The target was a STAS domain-containing protein from Mycobacteriaceae, and the sequence used may represent a single domain of it. Its binding site consisted of strands bearing hydrophobic side chains, bordered by charged residues and proline-containing loops.

Target sequence: MSAFEPPLPAGTQRVFRPDPTSFELREEHHRATLSACELPPTTVLVTIHGEIDATNSMALARYIEKRIGDARKLIVDLQTVEFFAASGFAALSNINVVCARRGVRWRLLAGPHVRRLLTICDPDRELPVAKASAKYSRTRPSDRKLLVGGYH

Starting minibinder, 63 residues: MKTIEEKLEKAMEEFMKFRKRIEEKGEMTDDDEEELFEILEAMNKFSKQLERELRKEEEEEDE

Computed backbone of the complex, before any changes:
Amino acid sequence: MSAFEPPLPAGTQRVFRPDPTSFELREEHHRATLSACELPPTTVLVTIHGEIDATNSMALARYIEKRIGDARKLIVDLQTVEFFAASGFAALSNINVVCARRGVRWRLLAGPHVRRLLTICDPDRELPVAKASAKYSRTRPSDRKLLVGGYH
Amino acid sequence: MKTIEEKLEKAMEEFMKFRKRIEEKGEMTDDDEEELFEILEAMNKFSKQLERELRKEEEEEDE
Repeated sequence: MSAFEPPLPAGTQRVFRPDPTSFELREEHHRATLSACELPPTTVLVTIHGEIDATNSMALARYIEKRIGDARKLIVDLQTVEFFAASGFAALSNINVVCARRGVRWRLLAGPHVRRLLTICDPDRELPVAKASAKYSRTRPSDRKLLVGGYH
Repeated sequence: MKTIEEKLEKAMEEFMKFRKRIEEKGEMTDDDEEELFEILEAMNKFSKQLERELRKEEEEEDE
């Protein structure tokens, strides 16, 4: 019946379903949840929920580097991150170096909190932030905070 | 609330179908990446809306 159910790690209860954007290989670091999902044959998706600051930014960088493995593409989804400090930018900058060294193409999906910080910290736009979907920009602006991100 | 739950479930199904399609295709093009981004945006949007709906129901009991 449910052959397409999302994979769940051992010990995870089914009640966890209300957070469908949290995938496999979950790690909790301070106020952040990190998870990953393989998109065969060569792509890894990493998702982050919560807050990134100096207490967990190194763990974030190490987690992402570990999940890359031998992948050729990496997607890092930061859309739900509620707080993102300058140390988070440093972690992403490290990953940018790792990806360049390994020949891994990568993209960032940034939410409003991350976009706000990157406007300040990444003025040269060196990080590969994906543009907001055209479909989203035509949606009724019931949450105007998302439109004030300032990063393209 | 049932409608938002259905939209989230549909977005999750679209993600799983997308994953299977990429596996069978053996590559992910730029157009495929755009599709993935749209699916992820929808999943995050509906998940956030569901959280608000559940909190709204609790707040109505307090108001």

All structures and outcomes described here were computed, and none was checked by experiment.

The binder began as two helices joined by a loop. Its F15, F37 and L40 covered a patch formed by target L39, L45, I75 and L109, while its D30 and E33 paired with basic residues alongside. Each round edited the best design so far, called the reference. Residues belong to the binder unless marked as the target's.

## Round 1: E33->A/L36->I

In helix 2, E33 formed salt bridges with target K73 and R107, and L36 grazed target L39 and I75. The variant was a poorer predicted binder and was discarded. It could not be placed reliably on the target. Removal of the acidic group was a plausible cause, although the isoleucine may have contributed.

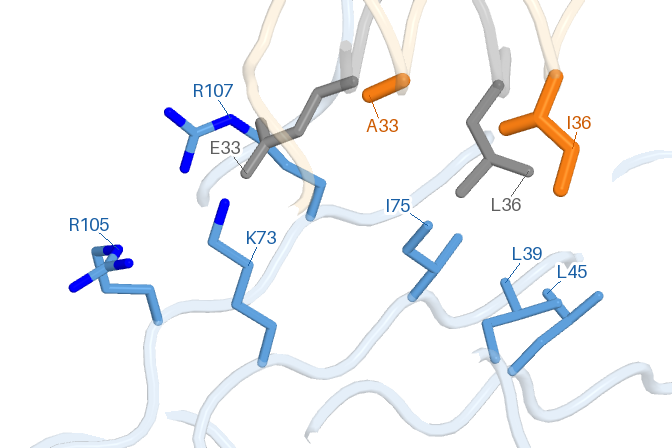
E33->A/L36->I near target L39, K73, I75 and R107, with old side chains in gray, new ones in orange and target residues in blue. Throughout, dashed lines are the polar contacts of just the one model drawn; the text follows the consensus of the predictions, so the two can differ.

## Round 2: M12->Q

M12, in helix 1, rested against target P20. Glutamine was predicted to be strongly beneficial and entered the reference. Q12 only brushed target R17, but the L40 backbone gained a hydrogen bond to target Q79, while L8, F15 and M43 lost contact with target P20, F23 and T21, respectively. These scattered changes suggested that the binder had settled differently on the site.

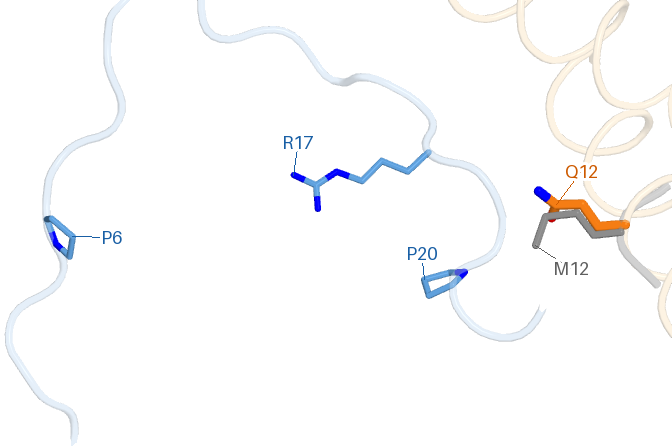
M12->Q with target P6, R17 and P20.

## Round 3: F37->I/E51->R

Within helix 2, F37 lay against target I75, R107, L109 and A130, whereas E51 had no consistent partner. The pair gave a better predicted binder and was kept. I37 retained target L109, R51 lightly touched target E82, and D30 gained a salt bridge to target K73. A smaller hydrophobe may have fitted the strands better, or a positive charge may have suited the nearby glutamate.

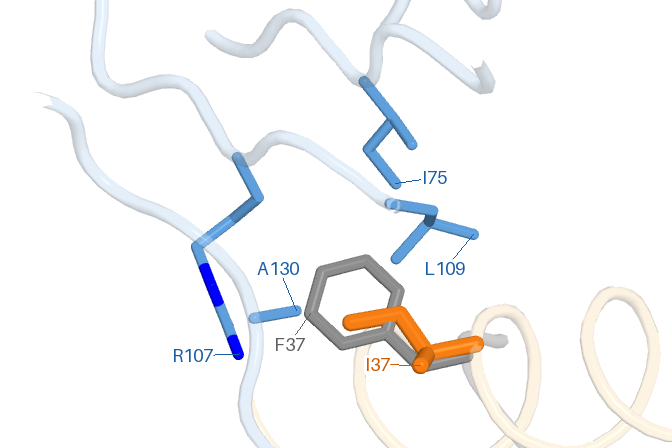
F37->I with target I75, R107, L109 and A130.

## Round 4: M28->A/I37->V

The loop residue M28 contacted target T43 and hydrogen-bonded through its backbone to target K73; I37 touched target L109. Shortening both was predicted to be strongly deleterious, so the reference stood. No dependable binding arrangement emerged. Too much nonpolar surface had probably been removed, though neither edit was tested alone.

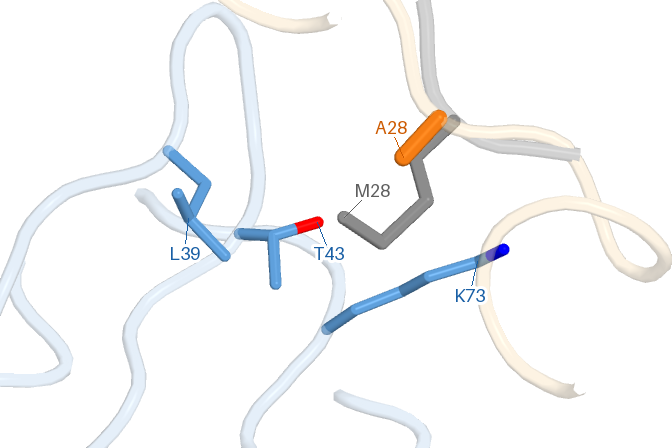
M28->A, overlaid on the reference pose, with target L39, T43 and K73.

## Round 5: R19->K/E41->D

From helix 1, R19 formed a salt bridge with target E24, lay across target C37 and L39, and hydrogen-bonded to the backbone of target E38. In helix 2, E41 bonded to the backbone of target S133. The result, a far poorer predicted binder, was dropped. K19 kept only target L39, D41 touched target S133 without the hydrogen bond, and L40 lost its bond to target Q79. Both edits preserved charge, so reach and hydrogen-bonding geometry probably mattered at one or both positions.

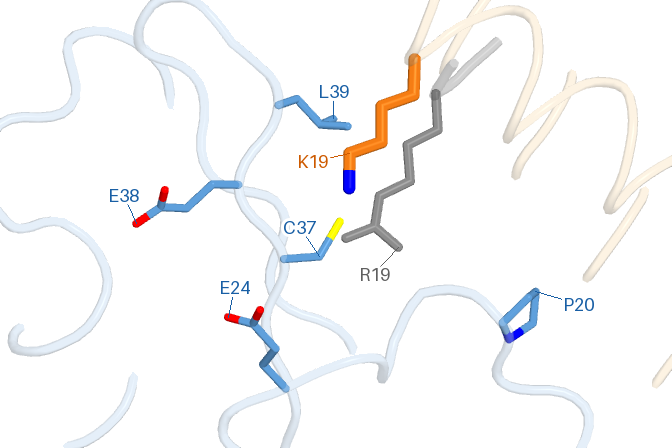
R19->K with target E24, C37, E38 and L39.

## Round 6: E41->Q/K45->F

E41 was hydrogen-bonded to the backbone of target S133, while K45, one turn along, made no lasting contact. These edits were predicted to be beneficial and were carried forward. Q41 bonded to the backbone of target K131 and leaned on target S133 and Y136, and both F45 and F46 now met that tyrosine. The amide's ability to donate hydrogen bonds, the new aromatic cluster, or both could explain the gain.

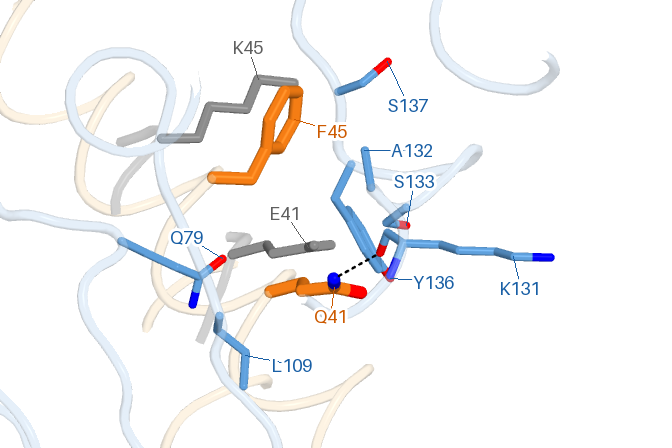
E41->Q/K45->F with target K131, S133 and Y136.

## Round 7: Q12->D

By this stage, Q12 in helix 1 sat against target P20. Aspartate made a poorer predicted binder and was not retained. D12 had no persistent contact, although M28 picked up target L39. Since glutamine had also outperformed methionine, the position appeared to prefer a fairly long side chain that was polar but uncharged.

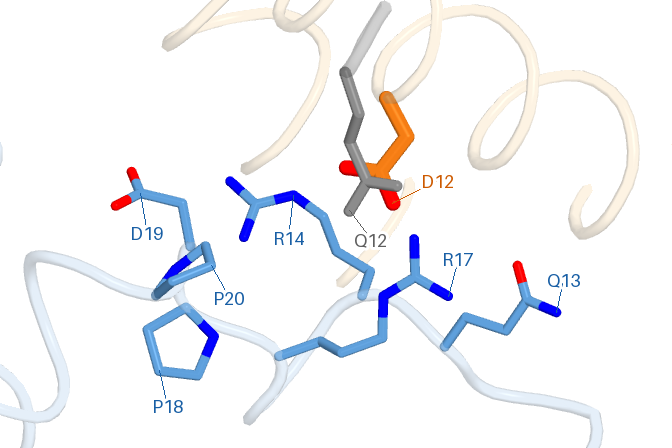
Q12->D with target R17, D19 and P20.

## Round 8: S47->A

S47, in helix 2, had no regular partner on the target. The edit was predicted to be neutral, leaving the reference unchanged. Alanine found no partner either, suggesting that the hydroxyl contributed little.

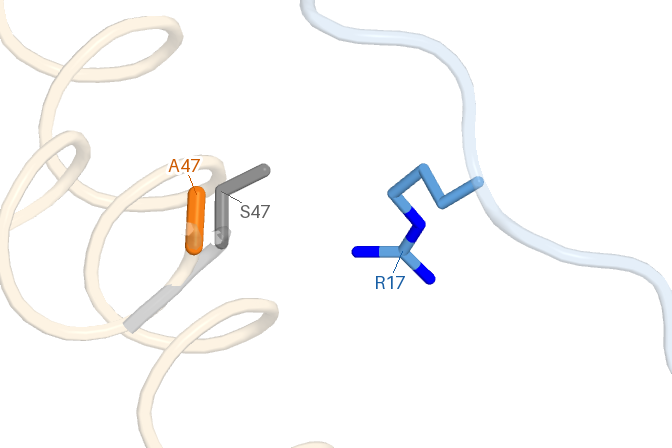
S47->A with target R17.

## Round 9: E5->R/E27->T/Q41->E/F45->K

E5 in helix 1 formed a salt bridge with target R14, and E27 in the loop skimmed target P41. Q41 engaged target K131, S133 and Y136, sharing the last with F45. Together the edits were predicted to be deleterious and were set aside. R5 and K45 lacked stable contacts, E41 made only glancing ones, and T27 behaved like E27. Binder E38, A42 and F46 also lost target Y136. Undoing round 6 probably accounted for much of the decline, though the broken salt bridge could have added to it.

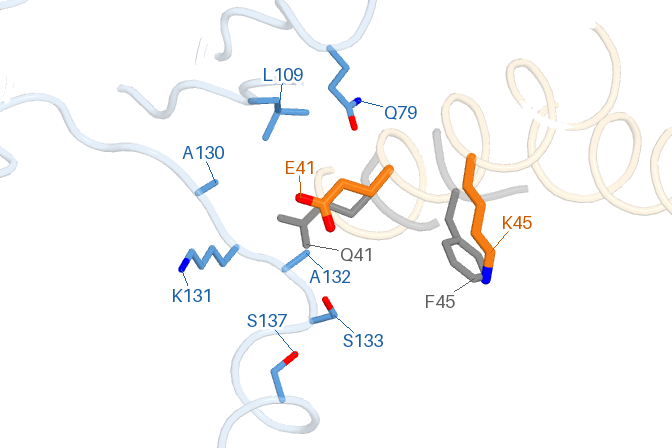
Q41->E/F45->K with target Q79, K131, A132 and S133.

## Round 10: L40->F

L40, in helix 2, nestled against target L45 and L109, with its backbone hydrogen-bonded to target Q79. Phenylalanine yielded a far poorer predicted binder, and leucine stayed. F40 kept both hydrophobic partners and reached target D77, but lost the backbone bond. The ring was probably too bulky for the helix to sit as before.

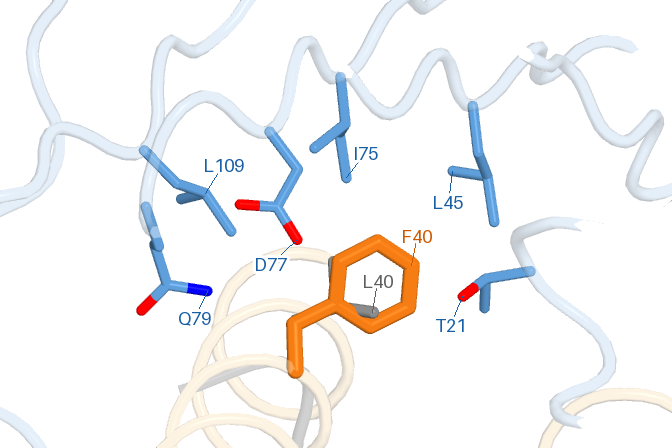
L40->F with target L45, D77, Q79 and L109.

## Round 11: E27->T/K56->E

E27 made marginal contact with target P41 from the loop, and K56, late in helix 2, had no settled partner. Predicted binding was essentially unchanged, and neither edit was adopted. T27 still grazed the proline and E56 remained unpaired, consistent with both lying outside the main interface in this design.

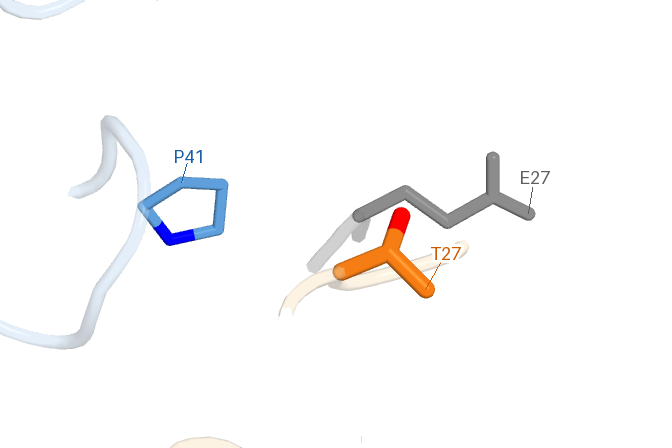
E27->T with target P41.

## Round 12: G26->L/A42->Q/N44->H/R52->D

G26 in the loop brushed target P41. In helix 2, A42 touched target Y136, N44 touched target Q79, and R52 had no sustained contact. The set was predicted to be neutral and was not kept. H44 additionally reached target T80, while the other contacts stayed as they were, so these positions seemed to tolerate varied side chains.

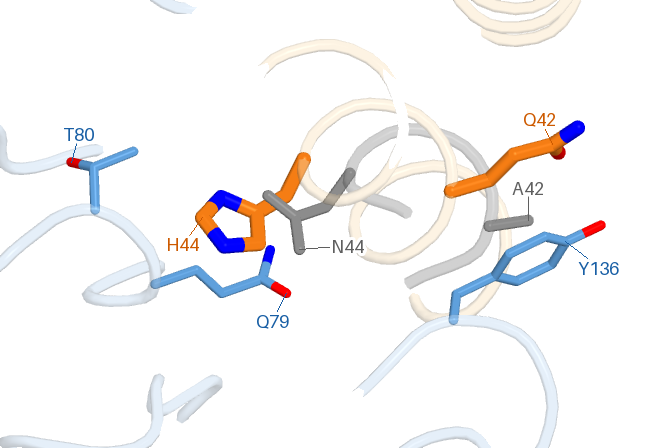
A42->Q/N44->H with target Q79, T80 and Y136.

## Round 13: L40->N/A42->V/R52->H/E58->N

Along helix 2, L40 engaged target L45, L109 and Q79, and A42 met target Y136; R52 and E58 had no regular partners. This variant was a much poorer predicted binder and was rejected. Its position on the target was uncertain, so no new contacts could be assigned. A polar asparagine facing the target's leucines was the likeliest cause, although the other edits could not be excluded.

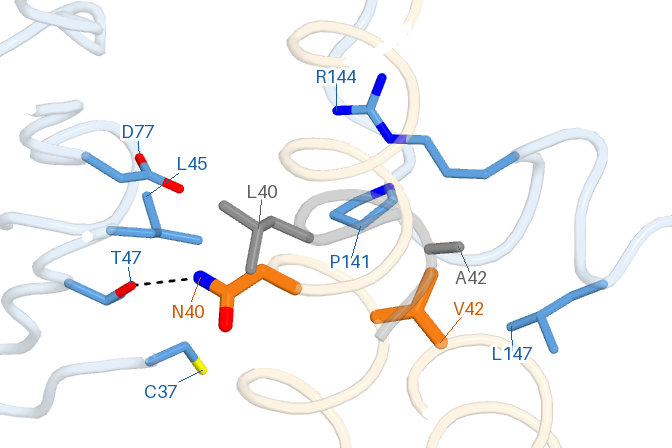
L40->N/A42->V with target C37, L45, T47 and D77.

## Round 14: R19->H/G26->L

R19 linked helix 1 to target E24, C37, E38 and L39, while G26 just reached target P41. The combination was predicted to be strongly deleterious and went no further. H19 kept target L39 and the bond to the target E38 backbone, but lost the salt bridge and target C37; Q12 also left target P20. L26 still only brushed its proline and had been tolerated in round 12, which pointed to the shorter, largely uncharged histidine.

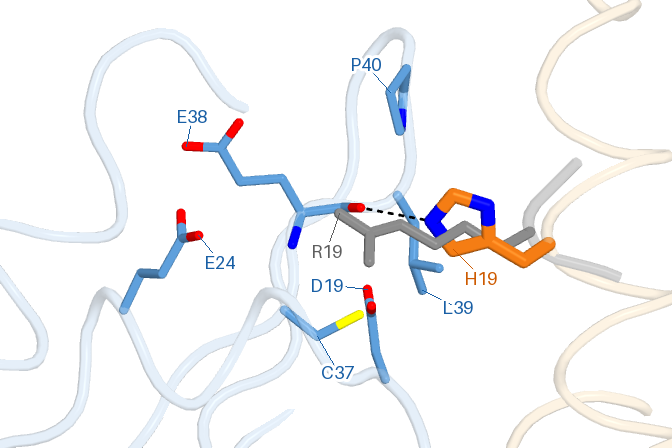
R19->H with target E24, C37, E38 and L39.

## Round 15: N44->G/F46->Y/K48->V/K56->E

In helix 2, N44 contacted target Q79, F46 lay on target Y136, K48 skimmed target P112, and K56 was unpaired. A better predicted binder resulted and became the reference. V48 rested on target T80 and E56 formed a salt bridge with target R140, while Y46 kept its partner and G44 only grazed target Q79. Elsewhere, E9 paired with target R17, and I22 and M28 met target P40 and L39, respectively. The added packing and charge pairing probably helped, but no single edit could be credited, and K56->E had brought no gain in round 11.

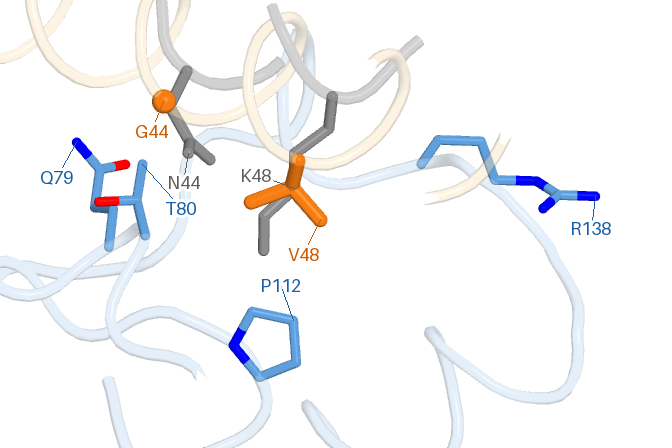
N44->G/K48->V with target Q79, T80 and P112.

## Round 16: E5->R/E23->G/A42->S/L54->Y

In helix 1, E5 paired with target R14 and E23 touched target P40. In helix 2, A42 met target Y136, and L54 lay against target R14 and F16. The net effect was predicted to be neutral, and the reference was retained. R5, G23 and Y54 lost their contacts, and I22, E38 and Q41 also gave up packing. However, S42 hydrogen-bonded to target Y136 and L40 gained target I75. Either these gains offset the losses, or the lost contacts mattered little.

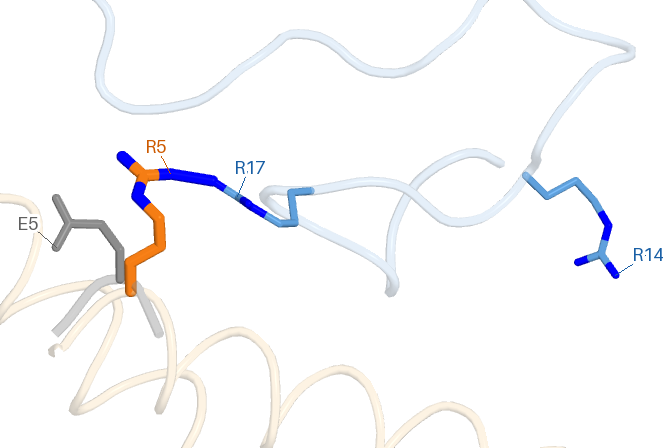
E5->R with target R14 and R17.

## Round 17: R19->K/S47->A

R19 still engaged target E24, C37, E38 and L39, and S47 now lightly touched target T80. The variant was a comparable predicted binder and was not adopted. A47 behaved like serine, and K19 stayed against target C37 and L39 without arginine's polar bonds. F45 lost target S137, and E53 and L54 lost target R14. The contacts did not explain this tolerance. The decline in round 5 may have owed more to E41->D, or the now broader interface may have cushioned the change.

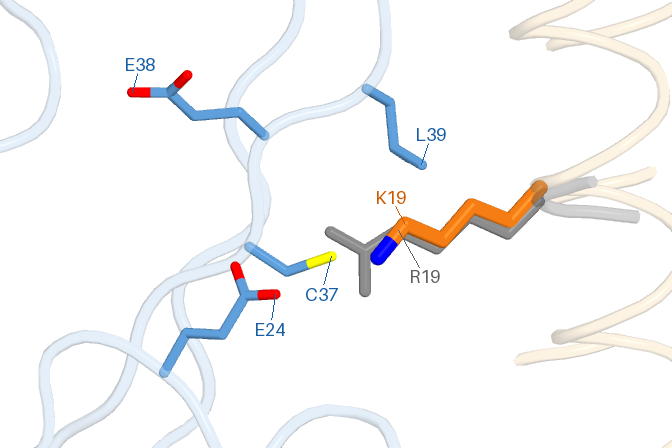
R19->K beside target E24, C37, E38 and L39.

## Round 18: E27->T

From the loop, E27 made only faint contact with target P40 and P41. Threonine was predicted to be neutral, so glutamate remained. T27 touched the same prolines just as lightly, suggesting that the charge here was dispensable.

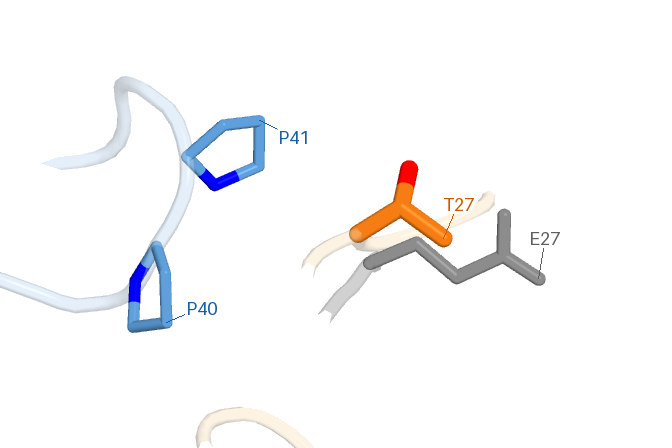
E27->T with target P40 and P41.

## Round 19: S47->A/L54->I

In helix 2, S47 grazed target T80, and L54 contacted target R14 and F16. The variant was neither a better nor a poorer predicted binder, and the reference stood. I54 added target V15, and A47 and R51 reached target F16, while F45 lost target S137. Extra contact with this target loop apparently offered little.

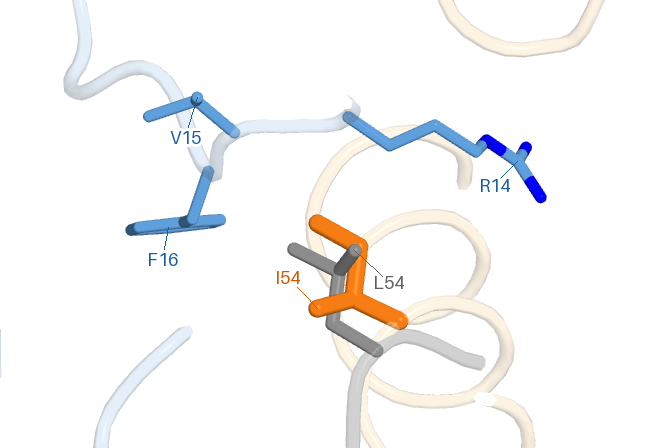
L54->I with target R14, V15 and F16.

## The final design and the target's preferences

The best design was that of round 15, a far better predicted binder than the start, with a confidently modelled interface. It carried M12->Q/F37->I/E41->Q/N44->G/K45->F/F46->Y/K48->V/E51->R/K56->E.

Final sequence: MKTIEEKLEKAQEEFMKFRKRIEEKGEMTDDDEEELIEILQAMGFYSVQLRRELREEEEEEDE

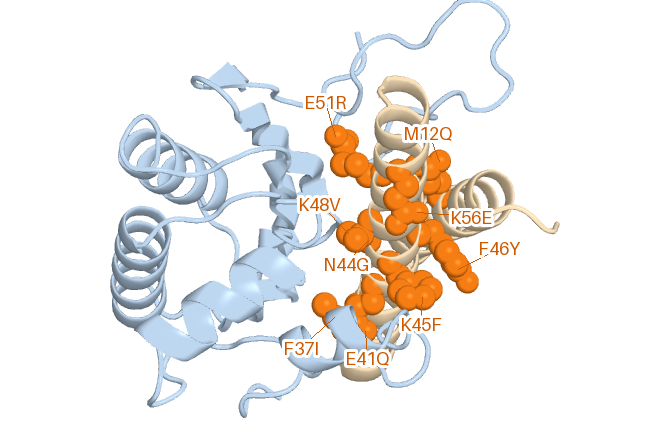
The final complex, with the target in pale blue, the binder in pale orange and side chains that differ from the start as orange spheres.

The predictions favored a closely fitted hydrophobic center, with F15, M28, L36, I37 and L40 covering the target's strands around its L39, L45, I75 and L109. Single edits gave the clearest support to leucine at 40 and, beside target P20, glutamine at 12. Grouped edits supported isoleucine at 37, valine at 48, and glutamine at 41 with aromatic residues at 45 and 46 around target Y136. Arginine at 19 made the fullest contacts, although lysine was tolerated in the final background.

Around this center, the favored design matched the target's charges. D30, E33 and E34 faced the basic cluster of target K73, R105 and R107, R51 paired with target E82, and E56 with target R140, though none of these pairs was tested alone. Positions 27 and 47 accepted the replacements tried.

The predictions argued against an aromatic ring at 40 and against aspartate or methionine at 12. Less certainly, because the edits came in groups, they also disfavored asparagine at 40, histidine at 19, an acid at 41, removing the acid at 33, and shortening 28 and 37 together.